The site on this target, a cyclophilin-like domain-containing protein from an unclassified Variovorax, posed a mixed chemical problem: aromatic and aliphatic side chains lay among acidic and basic ones, so a binder had to cover greasy surface while accommodating charges of both signs. The binder was a nanobody. Every structure and outcome here was computed, and none rests on a binding measurement.

Target sequence: MKIHLKLNGKVFAATLARNRTARELAAMLPLTITLHDLFRREKFGPLPRPISGKGTRTRAYEVGDLVCWGPGPDLSIFYRHDGQTISGGIHVIGKLDGGAEAFAAPGPLNLTLEWPTSDIARTAVATRSPRPVPSALPSSRESMPPV

Starting nanobody: QVQLQESGGGLVQAGGSLRLSCAASGNISSINASGWYRQAPGKERELVASIDSDGDAEYADSVKGRFTISRDNAKNTVYLQMNSLKPEDTAVYYCAASKNPRNPYYLLRRPGDTYWGQGTQVTVSS

The predicted pose of the binder on its target:
């Protein structure tokens, strides 16, 4: 089952895992969330509500993994492997089909997760494909750390 | 309400060691994760090390193998053992703790749910 991740005007495909945690995320789409960097390995951001603690839970990750952090309602996307395991554990909910390196971009990222555009009923002879959503404007400033 | 008190900073020669302590007091029963940040002059505050309630630790690349975070639950104290110190480690070091969520990653991004110490200066001379 495929979803689209939209970042900086580009669209990335991801394949959702066949588990409860992935289905709970899918039920929240479309989502727009702000992602923040951690340890130069992942971008993470809050989900609007908790996801169940059921499903595949591990501390290991791979580049391109989409995960929910076990203790909290965060989505994370890994773009570099730093040789560590993830404290608190993770639920793997999917994997990017490619392009994980784009998530290494500095500063906060505005990410939209959505279902792929379905074919919309076409007018007679003129067939229109659904168009990608317009590019989101990137943030001009990174979030400040706390005092 | 939680208060954090750092200690153990100071001046040390390159190659030396320091041990920072962060004692927590107040309503600490809600604290599930702790970490150490540092801020060098002209730079943003960065996460150096974190430890969760199960004792699992994570480190920034720049300090792996040299720094060790640990916790003494009986004393409500988190430590940062800093070995093989380099001039690049010179910074004000801040202890931080989160009451929710339990993942130390939130220490960076959720200031309203994060408690901070006042900071302790670490200066590493060449």
């Amino acid at each position: 089952m495929k979803i689209h991740l939209k970042l900086n005007g580009k669209v990335f495909a991801a394949t959702l895992a066949r588990n409860r945690t992935a289905r709970e995320l899918a039920a929240m789409l479309p989502l727009t969330i702000t992602l923040h960097d951690l340890f130069r390995r992942e971008k993470f951001g809050p989900l609007p509500r908790p996801i169940s603690g059921k499903g595949t839970r591990t501390r290991a990750y791979e580049v391109g993994d989409l995960v929910c952090w076990g203790p909290g309602p965060d989505l994370s996307i890994f773009y570099r492997h730093d040789g560590q395991t993830i404290s608190g554990g993770i639920h793997v909910i999917g994997k990017l089909d490619g392009g994980a390196e784009a998530f290494a971009a500095p500063g906060p990222l505005n990410l939209t997760l959505e279902w792929p555009t379905s074919d919309i009923a076409r007018t007679a002879v003129a067939t229109r494909s659904p168009r990608p959503v317009p590019s989101a404007l990137p943030s001009s400033r990174e979030s400040m750390p706390p005092v | 309400q939680v208060q954090l008190q750092e200690s153990g900073g100071g001046l040390v020669q390159a190659g030396g060691s320091l041990r920072l302590s962060c004692a927590a007091s107040g309503n600490i029963s809600s604290i599930n994760a702790s970490g150490w940040y540092r801020q060098a002059p002209g730079k943003e505050r960065e996460l150096v090390a974190s430890i969760d309630s199960d004792g699992d630790a994570e480190y920034a690349d720049s300090v792996k193998g040299r720094f060790t975070i640990s916790r003494d639950n009986a004393k409500n104290t988190v430590y940062l053992q800093m070995n093989s110190l380099k001039p690049e480690d010179t910074a004000v070091y801040y202890c931080a703790a989160s009451k929710n969520p339990r993942n130390p990653y939130y220490l960076l991004r959720r200031p309203g749910d994060t408690y901070w110490g006042q900071g302790t200066q670490v200066t590493v001379s060449s």

Numbering runs sequentially along each chain, without an antibody scheme. Target residues are labelled as such, and all others are the nanobody's. Each round was compared with the parent, the best design up to that point.

## Round 1: positions 102, 105 and 108

CDR3 received the edits R to Y at position 102, Y to R at position 105 and L to V at position 108. R102 had grazed target W69 and P71, Y105 had rested against target L38 and E42, and L108 had touched target L38.

The variant came out ahead in the prediction and became the parent. Y102 lay against target W69, S87 and G88, hydrogen-bonding to the G88 backbone. R105 formed a salt bridge with target E42, hydrogen-bonded to target S76 and contacted target F44, W69 and D74. V108 met target F44, and P104 gained target L38 and F39, although R110 lost its salt bridge to target D74. Arginine plausibly suited this patch of acids and aromatics, but the gain could not be assigned to one edit.

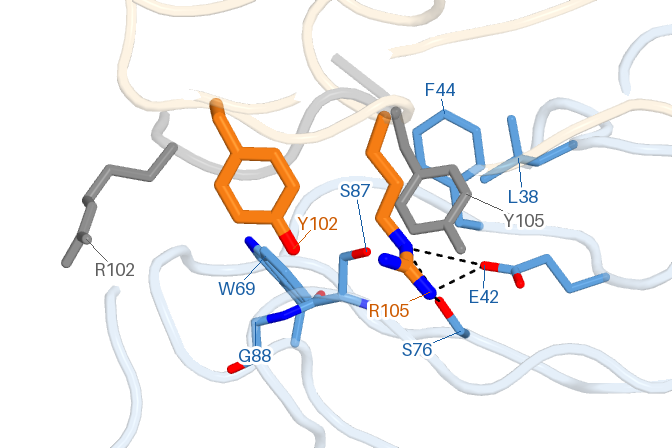
Y to R at position 105 and R to Y at position 102 near target E42, W69 and G88, with old side chains gray, new ones orange and target residues blue. Here and below, any dashes link polar atoms that lie close in one sampled model; some don't hold up in repeat predictions, and the text doesn't count them.

## Round 2: position 105

The edit was R to F at position 105, replacing the partner of target E42 and S76. The variant underperformed badly in silico, and no reliable pose emerged. A phenyl ring could supply neither the charge nor the hydrogen bond, which probably outweighed any aromatic packing it offered.

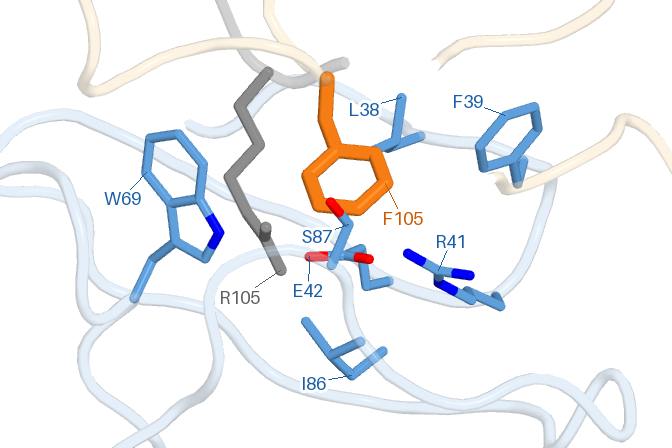
R to F at position 105, with target L38, E42 and W69.

## Round 3: position 58

In CDR2 came E to R at position 58. The glutamate had paired with target R41, touched target F39 and hydrogen-bonded to target S87 through both side chain and backbone.

Predicted affinity fell sharply, and the binder could not be placed with confidence. Reversing the charge beside target R41 likely turned attraction into repulsion.

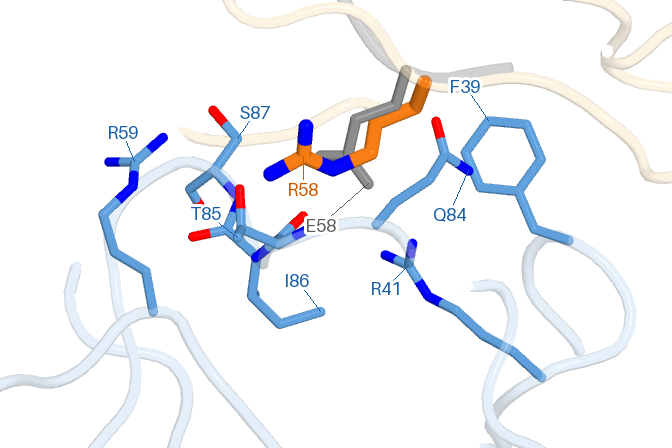
E to R at position 58, with target F39, R41 and S87.

## Round 4: position 59

Next was Y to D at position 59, a CDR2 residue whose backbone hydrogen-bonded to target Q84. Computed binding went down steeply. That bond survived, while Y102 lost its packing with target W69 and G88. The local contacts did not explain so large a drop; the ring may have supported the nanobody's own structure.

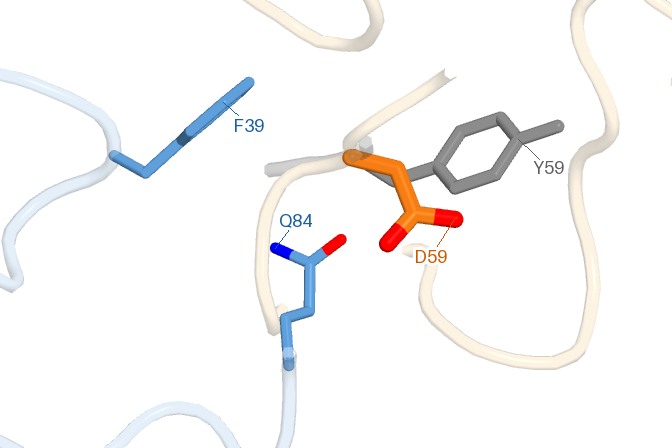
Y to D at position 59, with target F39 and Q84.

## Round 5: positions 102, 105 and 106

This round combined Y to R at position 102, R to V at position 105 and Y to N at position 106. Y102 had contacted target W69, S87 and G88, R105 had paired with target E42, and Y106 had skimmed target W69 and P71 through P73.

The variant came out far behind in the prediction, with no dependable pose. Losing R105 was a likely cause, given round 2, though the other edits could have contributed.

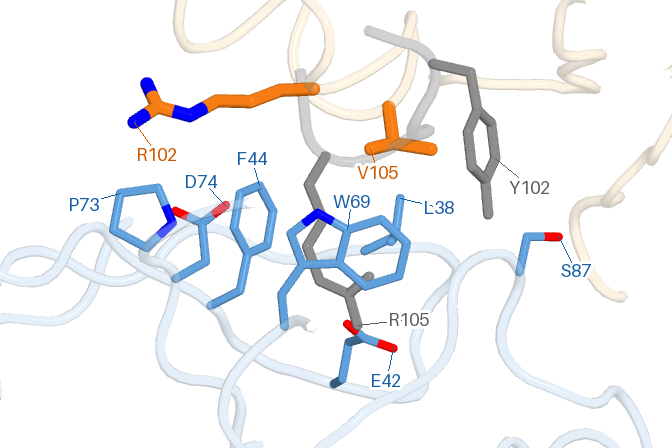
Y to R at position 102 and R to V at position 105 near target E42 and W69, with the variant laid onto the parent's pose.

## Round 6: position 52

The edit D to P at position 52 altered a CDR2 residue that only brushed target S87. The modelled interface deteriorated. P52 settled against target S87 and the D56 backbone hydrogen-bonded to it, but P104 lost target L38 and F39. Proline's constrained backbone may have shifted the loops at the expense of hydrophobic contact.

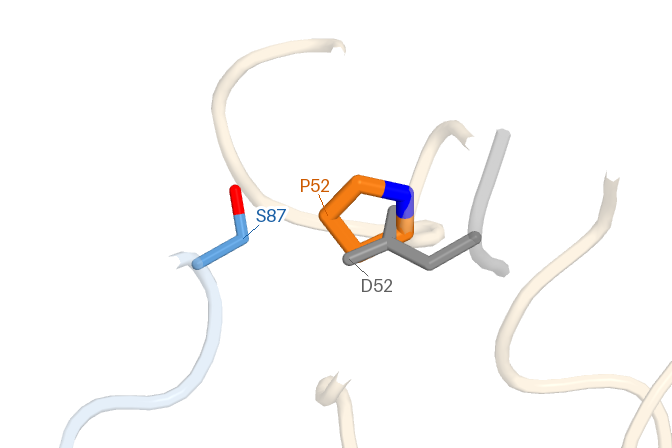
D to P at position 52, with target S87.

## Round 7: positions 56, 59 and 109

The edits were D to E at position 56, Y to F at position 59 and R to K at position 109. D56 had paired with target R59, the Y59 backbone had bonded to target Q84, and R109 had bridged to target D74 while touching target F44 and P46.

Predicted affinity was essentially unchanged, and the parent stayed. E56 touched target R59 and S87 without the salt bridge, F59 kept the backbone bond, and K109 kept target D74 and F44. D52 gained a hydrogen bond to the target G88 backbone, while P104 lost target F39. Small gains and losses may have cancelled. Taken with round 4, this suggested that the ring at 59 mattered more than its hydroxyl.

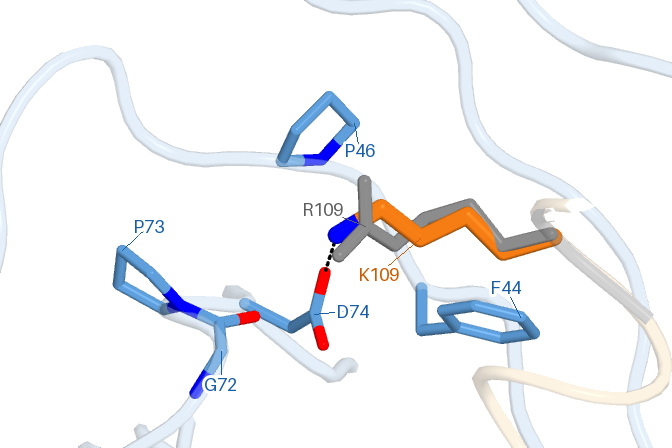
R to K at position 109, with target F44, P46 and D74.

## Round 8: position 105

With R to M at position 105, the residue bridging to target E42 was changed again. Computed binding dropped heavily, and the pose became uncertain. Methionine is long and flexible but uncharged, so reach alone was apparently insufficient.

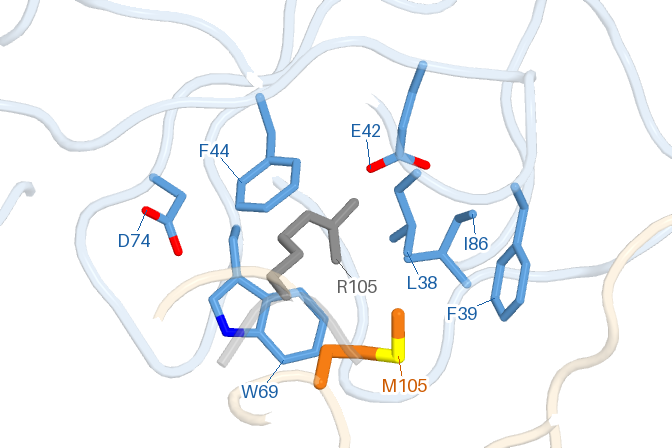
R to M at position 105 near target E42, F44 and D74, with the variant laid onto the parent's pose.

## Round 9: position 58

The edit E to Y at position 58 replaced the carboxylate that engaged target R41 and S87. The design fell far behind in the prediction and lacked a trustworthy pose. Tyrosine added no positive charge, so losing the acid, perhaps along with the extra bulk, seemed sufficient to do the damage.

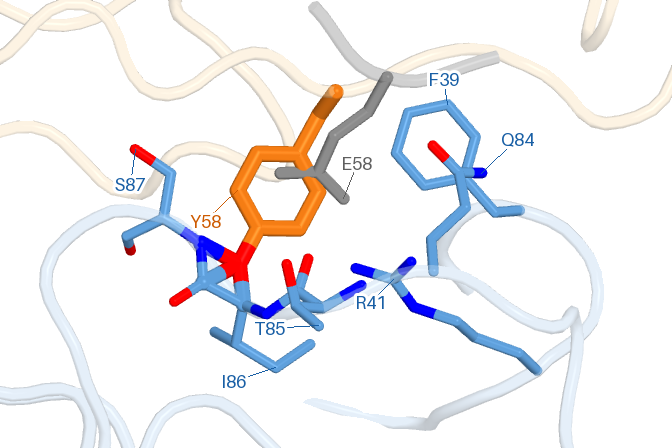
E to Y at position 58, with target F39, R41 and S87.

## Round 10: positions 58, 102 and 109

Here the edits were E to P at position 58, Y to H at position 102 and R to P at position 109. E58 had bound target R41 and S87, Y102 had contacted target W69, S87 and G88, and R109 had paired with target D74.

The variant underperformed in silico. In a shifted pose, P58 retained only target F39, H102 touched target W69 and P71, and P109 made no lasting contact. P104 also lost target L38 and F39. The missing salt bridges probably contributed, but the edits could not be separated.

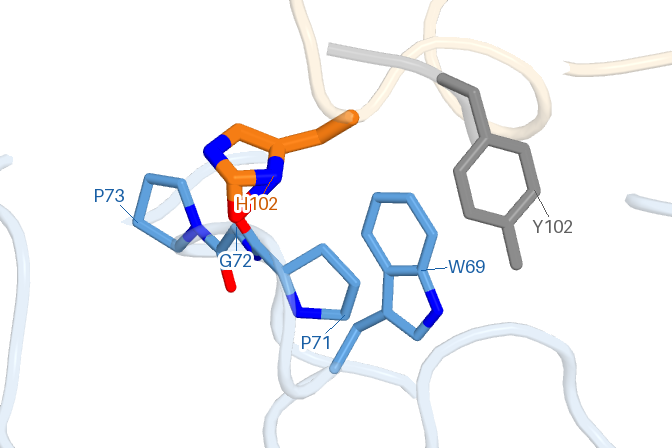
Y to H at position 102 near target W69 and P71, with the parent laid onto the new pose.

## Round 11: position 104

In CDR3, P to V at position 104 changed a residue lying against target L38 and F39. Predicted affinity rose, and the variant became the parent. V104 kept only target L38, and Y102 lost its packing with target G88, but R109 reached target H36 and D56 met target S87. Valine may have let the loop settle better while keeping the position hydrophobic.

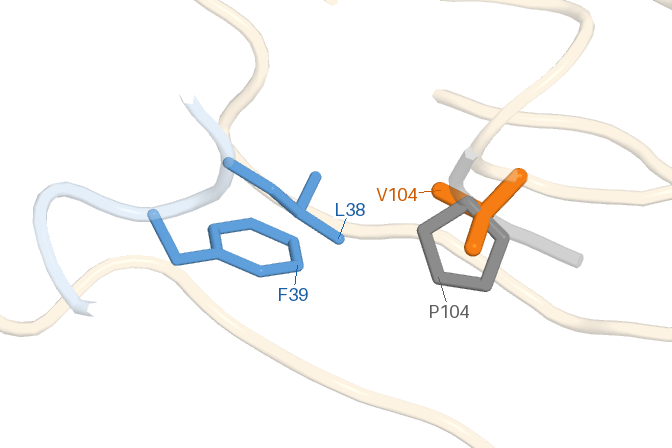
P to V at position 104, with target L38 and F39.

## Round 12: position 33

The edit A to I at position 33 involved a CDR1 residue with no persistent target contact. The modelled interface improved, and this design was carried forward. I33 also stayed clear of the target, while a hydrogen bond to target S87 was gained by E58 and lost by D52. Any benefit was presumably indirect, perhaps through packing beneath the loops.

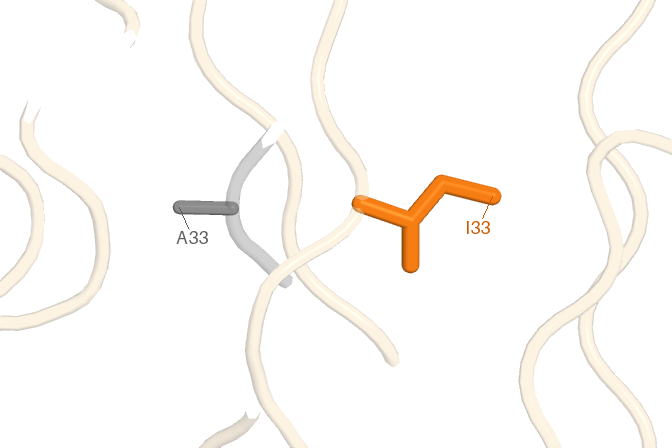
A to I at position 33, with the parent laid onto the new pose and no target residue near enough to draw.

## Round 13: positions 58, 102 and 103

This round brought E to R at position 58, Y to M at position 102 and N to M at position 103. E58 had held target R41 and S87, and N103 had touched target W69. Y102 by now had no consistent target contact.

Computed binding went down by a wide margin. R58 hydrogen-bonded to target T85 and touched target F39 and Q84, but lost the salt bridge and sat near the like charge of target R59. Neither methionine engaged the target steadily. Round 3 made the charge reversal the leading suspect.

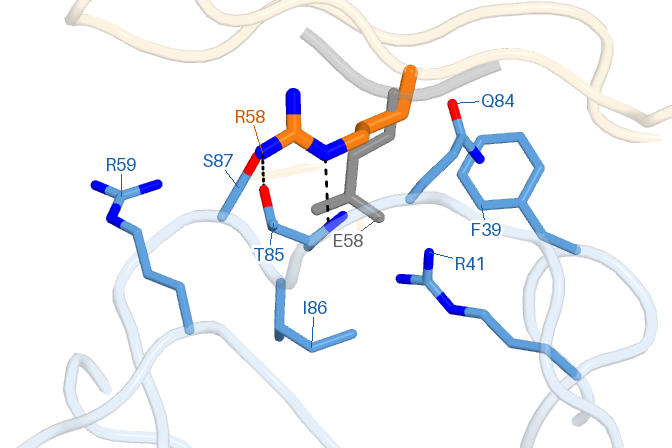
E to R at position 58, with target R41, R59 and T85.

## Round 14: position 98

The edit was S to I at position 98, a CDR3 residue without regular target contact. In silico, the variant underperformed severely. I98 did not engage the target either, so contacts offered no explanation; its bulk may have crowded the loop's base.

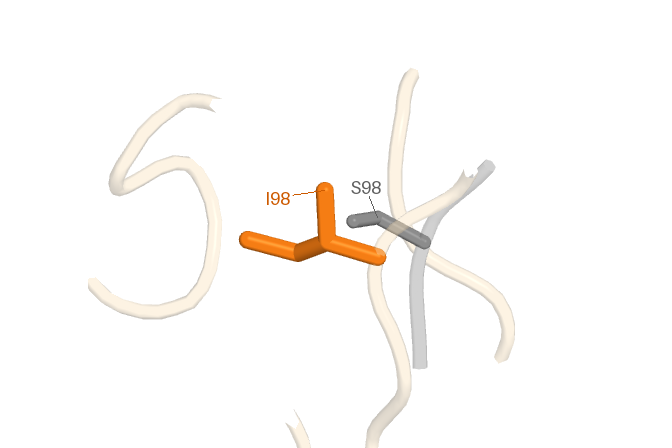
S to I at position 98, with the parent laid onto the new pose and no target residue in drawing range.

## Round 15: position 34

In CDR1, S to T at position 34 altered another residue lacking stable target contact. Predicted affinity fell. T34 likewise stayed off the target, leaving the cause unclear, though the added methyl may have disturbed internal packing.

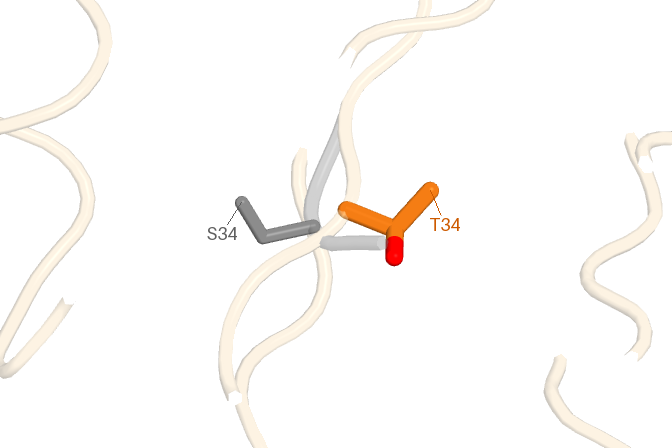
S to T at position 34, with the parent laid onto the new pose and no target residue close enough to show.

## What the predictions favor

The best design came from round 12 and carried I33, Y102, V104, R105 and V108. It came out far ahead of the start in the prediction, with a confidently modelled interface.

Final nanobody: QVQLQESGGGLVQAGGSLRLSCAASGNISSINISGWYRQAPGKERELVASIDSDGDAEYADSVKGRFTISRDNAKNTVYLQMNSLKPEDTAVYYCAASKNPYNVRYLVRRPGDTYWGQGTQVTVSS

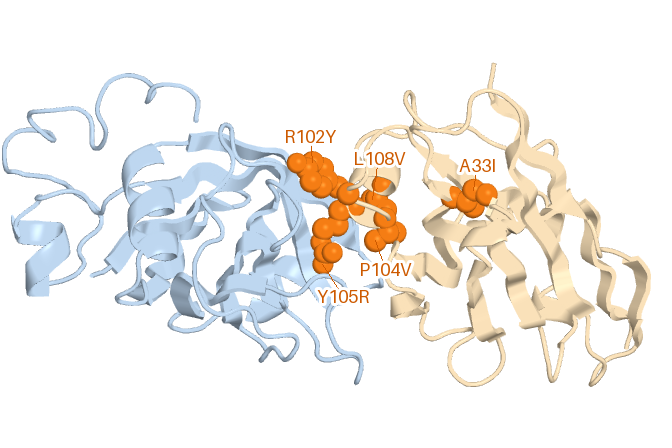
The whole final complex, with the target pale blue, the binder pale orange and side chains that differ from the start as orange spheres.

Above all, the predictions favored an acid at 58, facing target R41 and S87, and arginine at 105, pairing with target E42 amid target L38, F44, W69 and D74. Every variant that replaced E58 or R105 fell behind.

Further salt bridges joined D56 to target R59, D61 to target R80 and R109 to target D74, with lysine apparently tolerated at 109. Valines at 104 and 108 covered target L38 and F44, N103 met target W69, and framework L47 and A60 covered target F39. K64 and the Y59 backbone held target D82 and Q84, and position 59 appeared to prefer an aromatic side chain.

The predictions argued against removing or reversing the charges at 58 and 105, and against aspartate at 59 or proline at 52. Away from direct contact, they favored isoleucine at 33 but serine over the larger, branched residues tried at 34 and 98.